Interviewer: What chemical problem does this site pose?

Designer: The target, a bacterial nuclear transport factor 2 family protein, sets aromatic rings and prolines among charged groups and exposed backbone. A binder has to cover the nonpolar surfaces while giving their polar neighbours partners. Every structure and outcome here is computed, not measured in an assay.

Interviewer: The target's sequence is: MTELAEVPAAVAIAVTRLYARQSRLIDEGDAPGWAATFTADGVFDSPSYPEPAVGTAALVRFAEDFRASCARTATRLRHVVTTVDVLPAPAAAGDPDRVVAHAYLQIVATPAGEESRLVRLTTLTDELVRDDAAPHGWRVARRRVRRDDQNHLTENPTQQGASA

The starting minibinder is: MELSPEERRELLRRGRRAVLRALLERLEKKGFSAFDLAMHQSGEFSRKVEELILRYAGGPELTDEQVRRIAEEAEEYLEY

Backbone model:
Amino acid sequence: MTELAEVPAAVAIAVTRLYARQSRLIDEGDAPGWAATFTADGVFDSPSYPEPAVGTAALVRFAEDFRASCARTATRLRHVVTTVDVLPAPAAAGDPDRVVAHAYLQIVATPAGEESRLVRLTTLTDELVRDDAAPHGWRVARRRVRRDDQNHLTENPTQQGASA
Amino acid sequence: MELSPEERRELLRRGRRAVLRALLERLEKKGFSAFDLAMHQSGEFSRKVEELILRYAGGPELTDEQVRRIAEEAEEYLEY
Repeated sequence: MTELAEVPAAVAIAVTRLYARQSRLIDEGDAPGWAATFTADGVFDSPSYPEPAVGTAALVRFAEDFRASCARTATRLRHVVTTVDVLPAPAAAGDPDRVVAHAYLQIVATPAGEESRLVRLTTLTDELVRDDAAPHGWRVARRRVRRDDQNHLTENPTQQGASA
Repeated sequence: MELSPEERRELLRRGRRAVLRALLERLEKKGFSAFDLAMHQSGEFSRKVEELILRYAGGPELTDEQVRRIAEEAEEYLEY
């Protein structure tokens, strides 16, 4: 089995920092800031939604809906992103300005007066593009989410958790 | 009629999206957002939707009436 090529360590660190910032932005109610961690035509594609969120306006609305629901239900939600694995983009062979990242995303909920609980475990497959104007030099062009507790919806079934 | 594995996967993918769209329309009338729909989907809800799609489908796609009936039945499985 051929090993996957690696990205420079600095790239892997930059993407990890992006994810930490991105998670704080949405959890703390900064919808425009969260949307800006995506490209202007960025896509968030989760099987829990009838349609992907596409573009800055849709991404802002997505994060605003998140905040409004948390306020209405008096519930604190946290995005916990871990297990970040950053690889060269297969469809863009040799392009240093594009990478693919795989990660786990946990959503932890704490309703007011109640214990924290894990409400969602998912995997992320992100396509990212370099953007020197971005705070950590990268933006998410496309995020595809898969939930561990349902049948996976995927364009490439072998990409989930598999090596090349 | 028997579906290939690929046809079955596509039926489930398209069917789930259609059912979620129908559910969102119903929930928005009650003041709930797409995020609320996403967060109320337990694993049990997701499995029930898949079961209903496979039960109601007579072929590789669902009709609008089938989607509506599945959404009505599945709504009881959303957690509050």

The first variant combines R21N in helix 1 with F35Y in helix 2. How does it fare?

Designer: The pair is expected to hurt. Asn21 stays against the target's Pro50 but loses arginine's salt bridge to Glu51, while Tyr35 touches the same residues as phenylalanine. Either edit could be responsible.

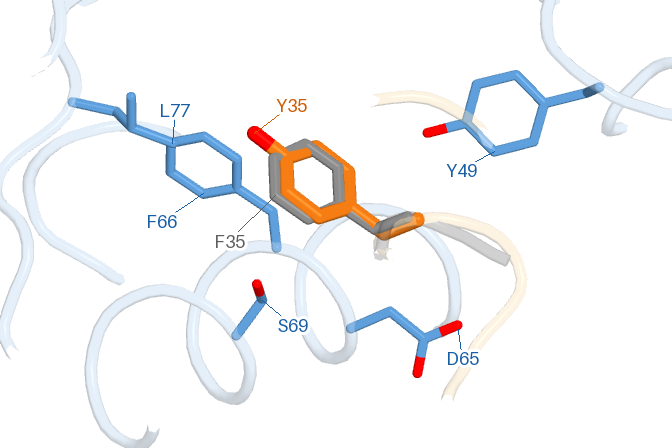
F35Y near the target's Tyr49, Asp65, Phe66, Ser69 and Leu77, with the old side chain gray, the new one orange and target residues blue. Throughout, dashed lines are the polar contacts of just the one model drawn; the text counts only contacts that most of the models share.

Interviewer: And R21K with F35H?

Designer: Little change is expected. Lys21 also loses the salt bridge, and His35 trades contact with the target's Leu77 for a hydrogen bond to Tyr49. A loss and a gain may cancel. The starting design remains the parent, the best so far.

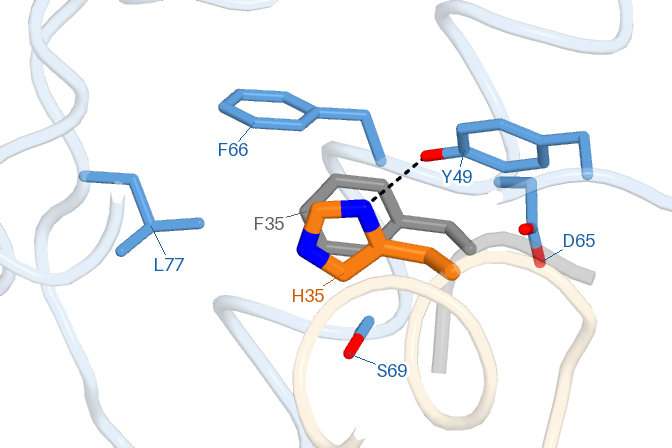
F35H beside the target's Tyr49, Asp65, Phe66, Ser69 and Leu77.

Interviewer: What about A38G, in helix 2?

Designer: It is expected to hurt. Alanine's methyl rests on the target's Ser48 and Tyr49. Glycine keeps the backbone hydrogen bond to Arg120 but gives up that packing, and neighbouring binder residues lose contacts too. Its flexibility may loosen the helix.

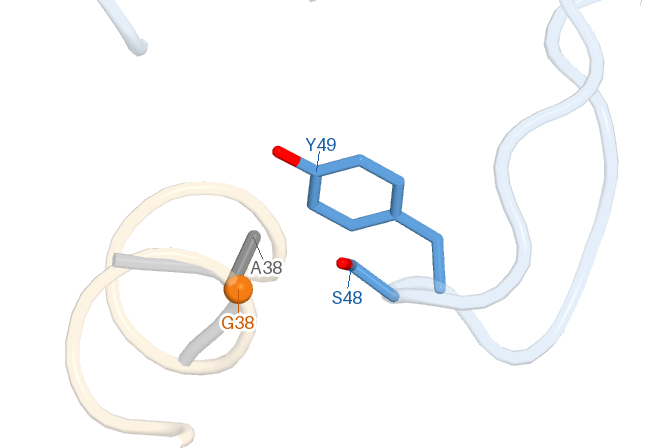
A38G next to the target's Ser48 and Tyr49.

Interviewer: Suppose R16A in helix 1 comes with S33Y, in the loop before helix 2.

Designer: Together they are expected to help, and this becomes the parent. Ser33 meets only the target's Asp65, whereas Tyr33 spreads over Asp65, Ala68 and Ser69. Position 16 only grazes the target either way. The ring's wider coverage is a plausible cause, though this variant cannot separate the edits.

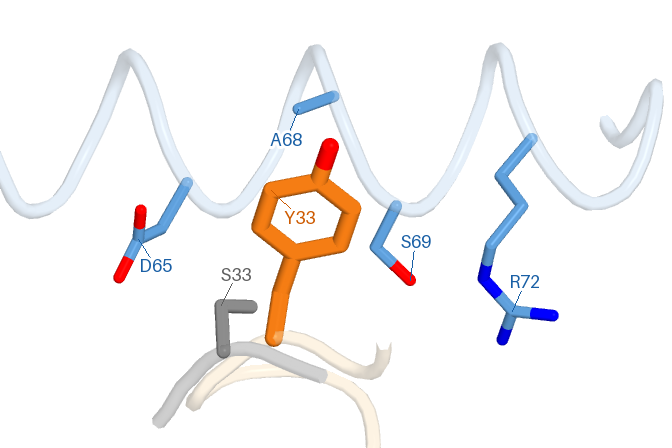
S33Y with the target's Asp65, Ala68, Ser69 and Arg72.

Interviewer: What does S42T do, in the loop after helix 2?

Designer: The prediction hardly moves. Both side chains just brush the target's Arg147 and Asp149, so the added methyl seems to find no use.

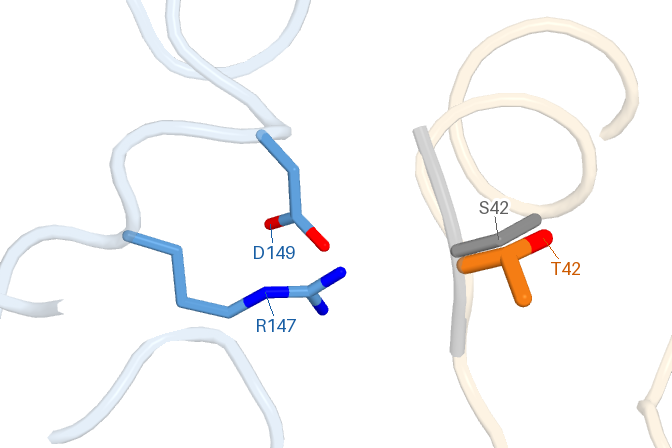
S42T near the target's Arg147 and Asp149.

Interviewer: How about Y33S with F35T?

Designer: No net change is expected, so neither is kept. Ser33 hydrogen-bonds to the target's Asp65 but gives up the ring's packing. Thr35 leaves Leu77 and gains hydrogen bonds to Asp65 and the backbone of Phe66. The effects may offset each other.

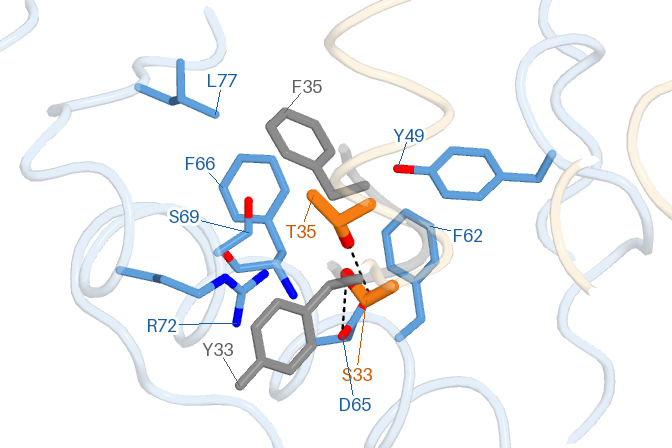
F35T and Y33S among target residues including Asp65, Phe66, Ser69 and Leu77.

Interviewer: And D36L, in helix 2?

Designer: That is expected to hurt badly. Asp36 hydrogen-bonds to the target's Ser69 and forms a salt bridge with Arg72, and leucine can do neither. The variant cannot be placed reliably on the target, so blaming those lost bonds is an inference.

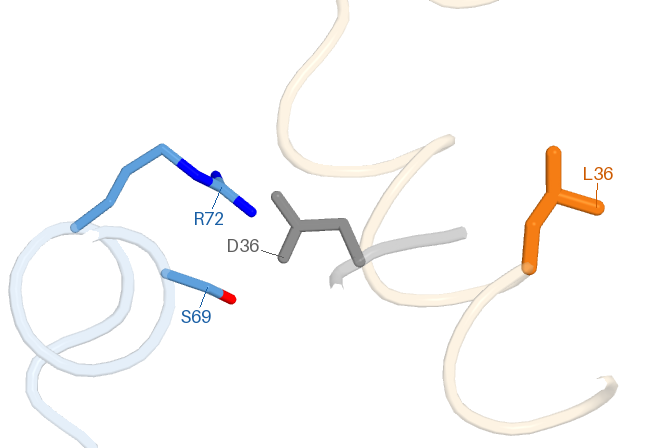
D36L, laid onto the parent's pose, beside the target's Ser69 and Arg72.

Interviewer: What happens with F35T alone?

Designer: It is expected to help, and the parent now carries it. Threonine still packs against the target's Phe66 and Ser69 and adds hydrogen bonds to the backbone of Asp65 and Phe66. The binder's Met39 shifts from Val119 to Leu77, which the ring used to touch, and its Leu37 reaches Pro50. A small polar side chain seems to seat helix 2 better. Since adding Y33S erases the gain, Tyr33 appears to contribute too.

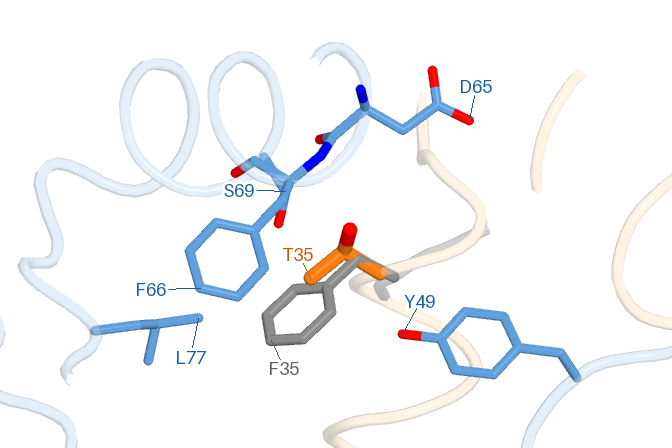
F35T with the target's Tyr49, Asp65, Phe66, Ser69 and Leu77.

Interviewer: What of Q41H, in the loop after helix 2?

Designer: This edit is expected to hurt. Histidine keeps glutamine's hydrogen bonds to the target's Ser48, Arg120 and Arg147, and adds packing on Arg147. However, the binder's Leu20 loses Ser48 and Tyr49, so the rigid ring may disturb the fit elsewhere.

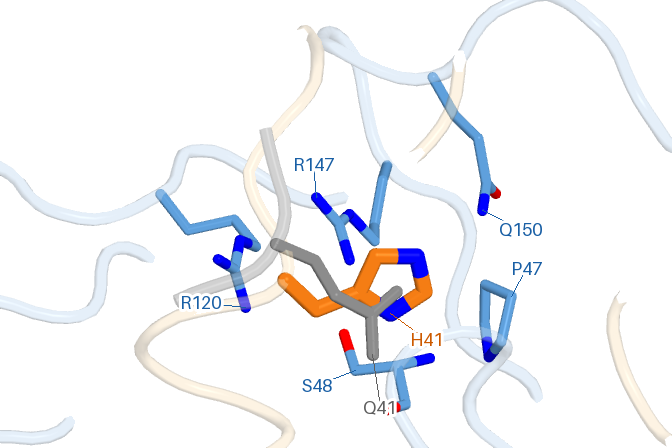
Q41H amid the target's Pro47, Ser48, Arg120, Arg147 and Gln150.

Interviewer: R14K, in helix 1?

Designer: It should make no real difference. Neither residue holds a lasting contact with the target, and the charge is preserved.

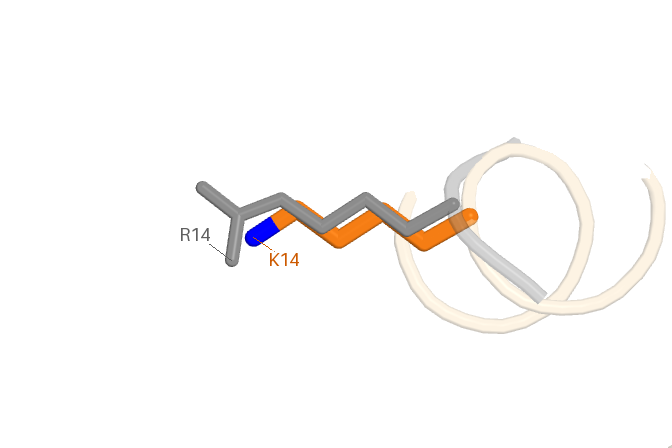
R14K, with no target residue close enough to be drawn.

Interviewer: And R8T, in the same helix?

Designer: The expected effect is neutral. A charge disappears, but neither side chain steadily engages the target.

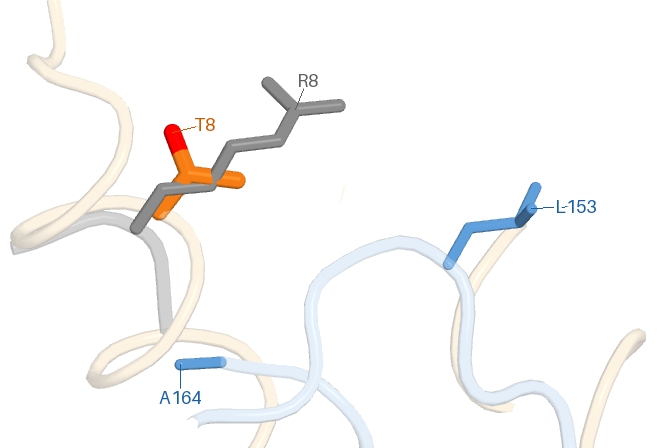
R8T with the target's Leu153 and Ala164.

Interviewer: How does E50D fare, in helix 3?

Designer: About level with the parent. The shorter acid loses contact with the target's His152, while the binder's Ser46 gains a hydrogen bond to Arg147. The His152 contact looks dispensable or compensated.

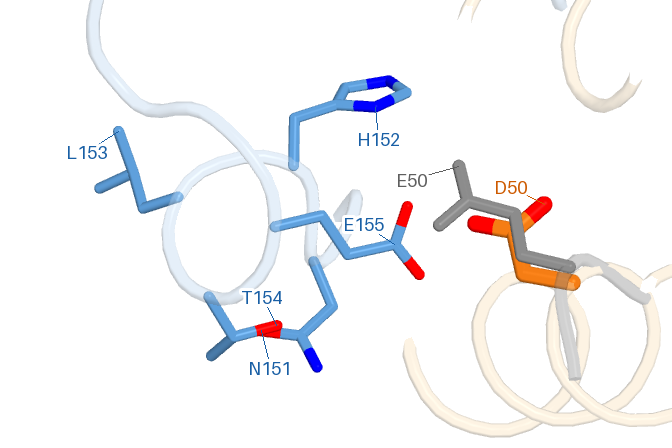
E50D beside the target's stretch from Asn151 to Glu155.

Interviewer: What about T35Y?

Designer: It is expected to hurt a great deal. Tyrosine reaches the target's Leu77 but forfeits threonine's hydrogen bonds to the backbone. The binder's Met39 moves off Leu77, and its Leu37 leaves Pro50. Tyrosine has a hydroxyl too, but probably carries it too far out to serve the same partners.

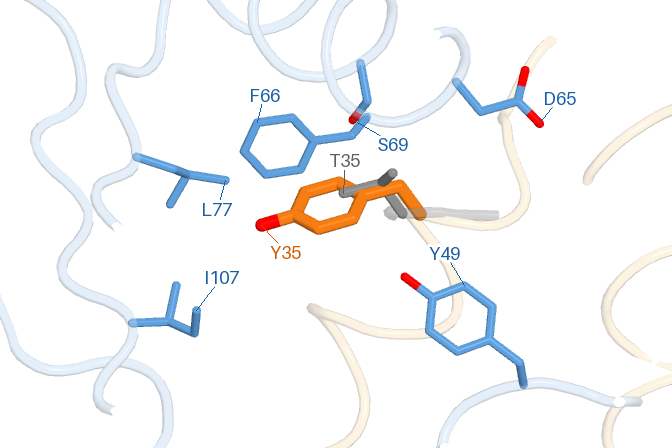
T35Y near the target's Tyr49, Asp65, Phe66, Ser69, Leu77 and Ile107.

Interviewer: Take R17K, in helix 1, with Y33S.

Designer: The combination is expected to hurt. Lys17 keeps the hydrogen bonds to the target's Ser46 and Tyr49 backbone but loses the salt bridge to Asp45. Ser33 sheds the ring's packing, and the binder's Phe32 leaves Arg72. Lysine's share of the damage is unclear.

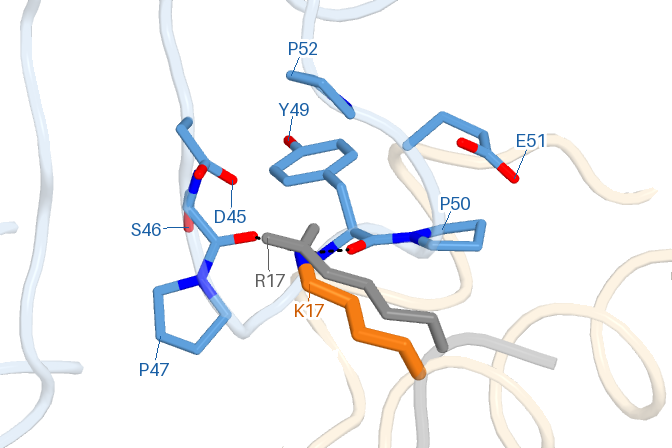
R17K beside target residues including Asp45, Ser46, Tyr49 and Pro50.

Interviewer: And Y33S with S46N, in helix 3?

Designer: These too are expected to hurt. Asn46 stays against the target's Gln150 and gains a hydrogen bond to Asp149, but Ser33 only skims the helix that tyrosine covers. The missing ring is the likelier cause, though it is not isolated.

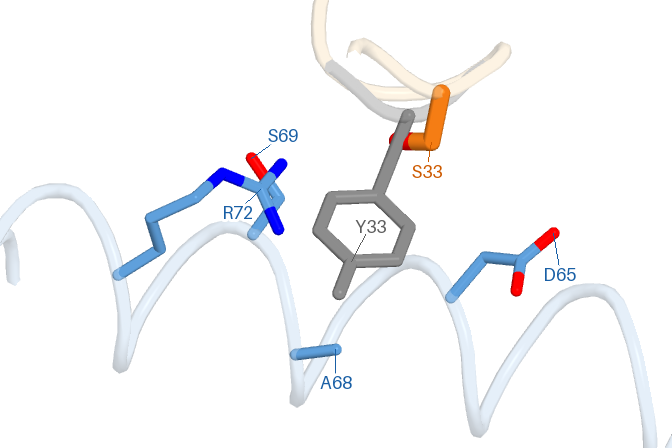
Y33S with the target's Asp65, Ala68, Ser69 and Arg72.

Interviewer: What about R9N, in helix 1, with Y33K?

Designer: The prediction is that they hurt. Position 9 is peripheral before and after. Lys33 keeps contact with the target's Asp65 but loses Ala68 and Ser69, suggesting that an opposite charge is no substitute for a broad ring.

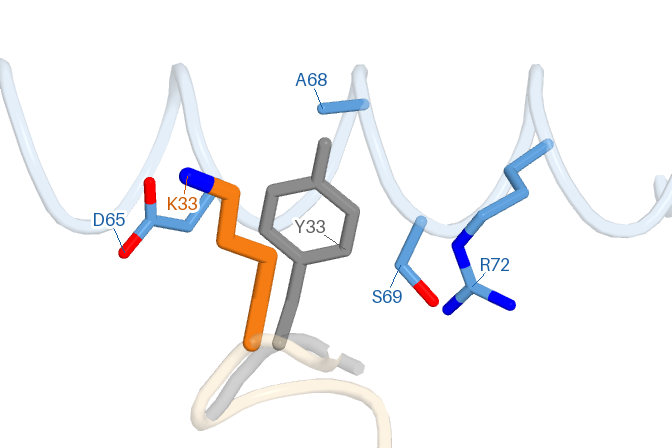
Y33K near the target's Asp65, Ala68, Ser69 and Arg72.

Interviewer: What does R21Y do?

Designer: It is expected to hurt severely. Tyrosine still lies against the target's Pro50 but cannot form the salt bridge with Glu51. The variant with Lys21 lacks that bridge too and holds level, so positive charge or a slim, flexible shape may matter more than the bond itself.

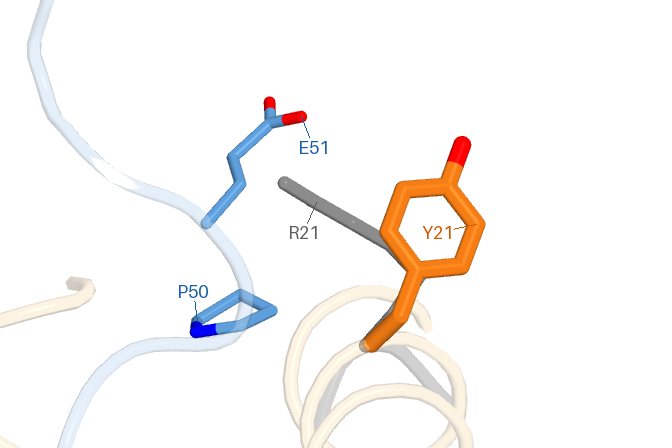
R21Y beside the target's Pro50 and Glu51.

Interviewer: And L20F, also in helix 1?

Designer: Expect it to hurt. Leucine fits against the target's Ser48, Tyr49 and Pro50, whereas phenylalanine loses Tyr49. The flat ring probably matches this loop less well than a branched chain.

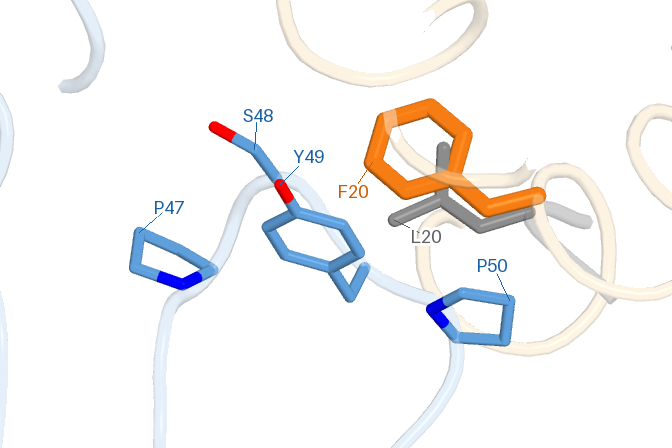
L20F with the target's Pro47, Ser48, Tyr49 and Pro50.

Interviewer: Which design comes out best overall?

Designer: The one carrying R16A, S33Y and F35T. It is predicted to be far better than the start, with a confidently modelled interface.

Its sequence is: MELSPEERRELLRRGARAVLRALLERLEKKGFYATDLAMHQSGEFSRKVEELILRYAGGPELTDEQVRRIAEEAEEYLEY

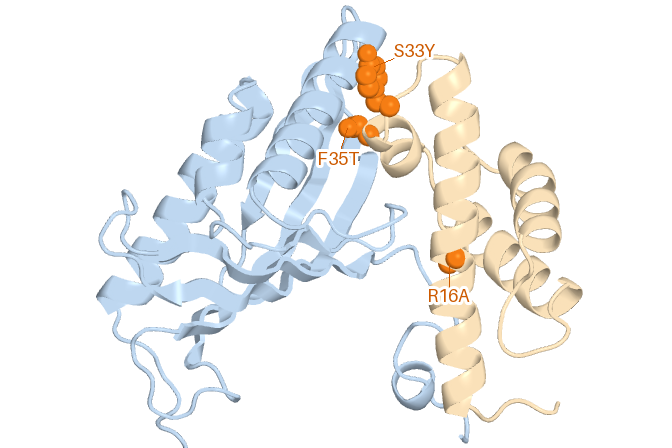
The final complex, with the target pale blue, the binder pale orange and the side chains that differ from the start as orange spheres.

Interviewer: So what does this target want from a binder?

Designer: The predictions favor covering two surfaces. At the target's loop from Ser46 to Glu51, they favor the binder's branched Leu20 and small Ala38 for packing, with Arg17 and Arg21 facing the flanking acids Asp45 and Glu51. The binder's flexible Gln41 links that loop to the target's Arg120 and Arg147.

Along the target's helix from Asp65 to Arg72, they favor a broad ring at binder position 33, a small hydrogen-bonding threonine at 35, and aspartate at 36 beside the target's Ser69. The substitutions at binder positions 8, 14, 42 and 50 matter little.

Above all, the predictions argue against tyrosine at 21 or 35 and leucine at 36. They also disfavor phenylalanine at 20, glycine at 38 and histidine at 41.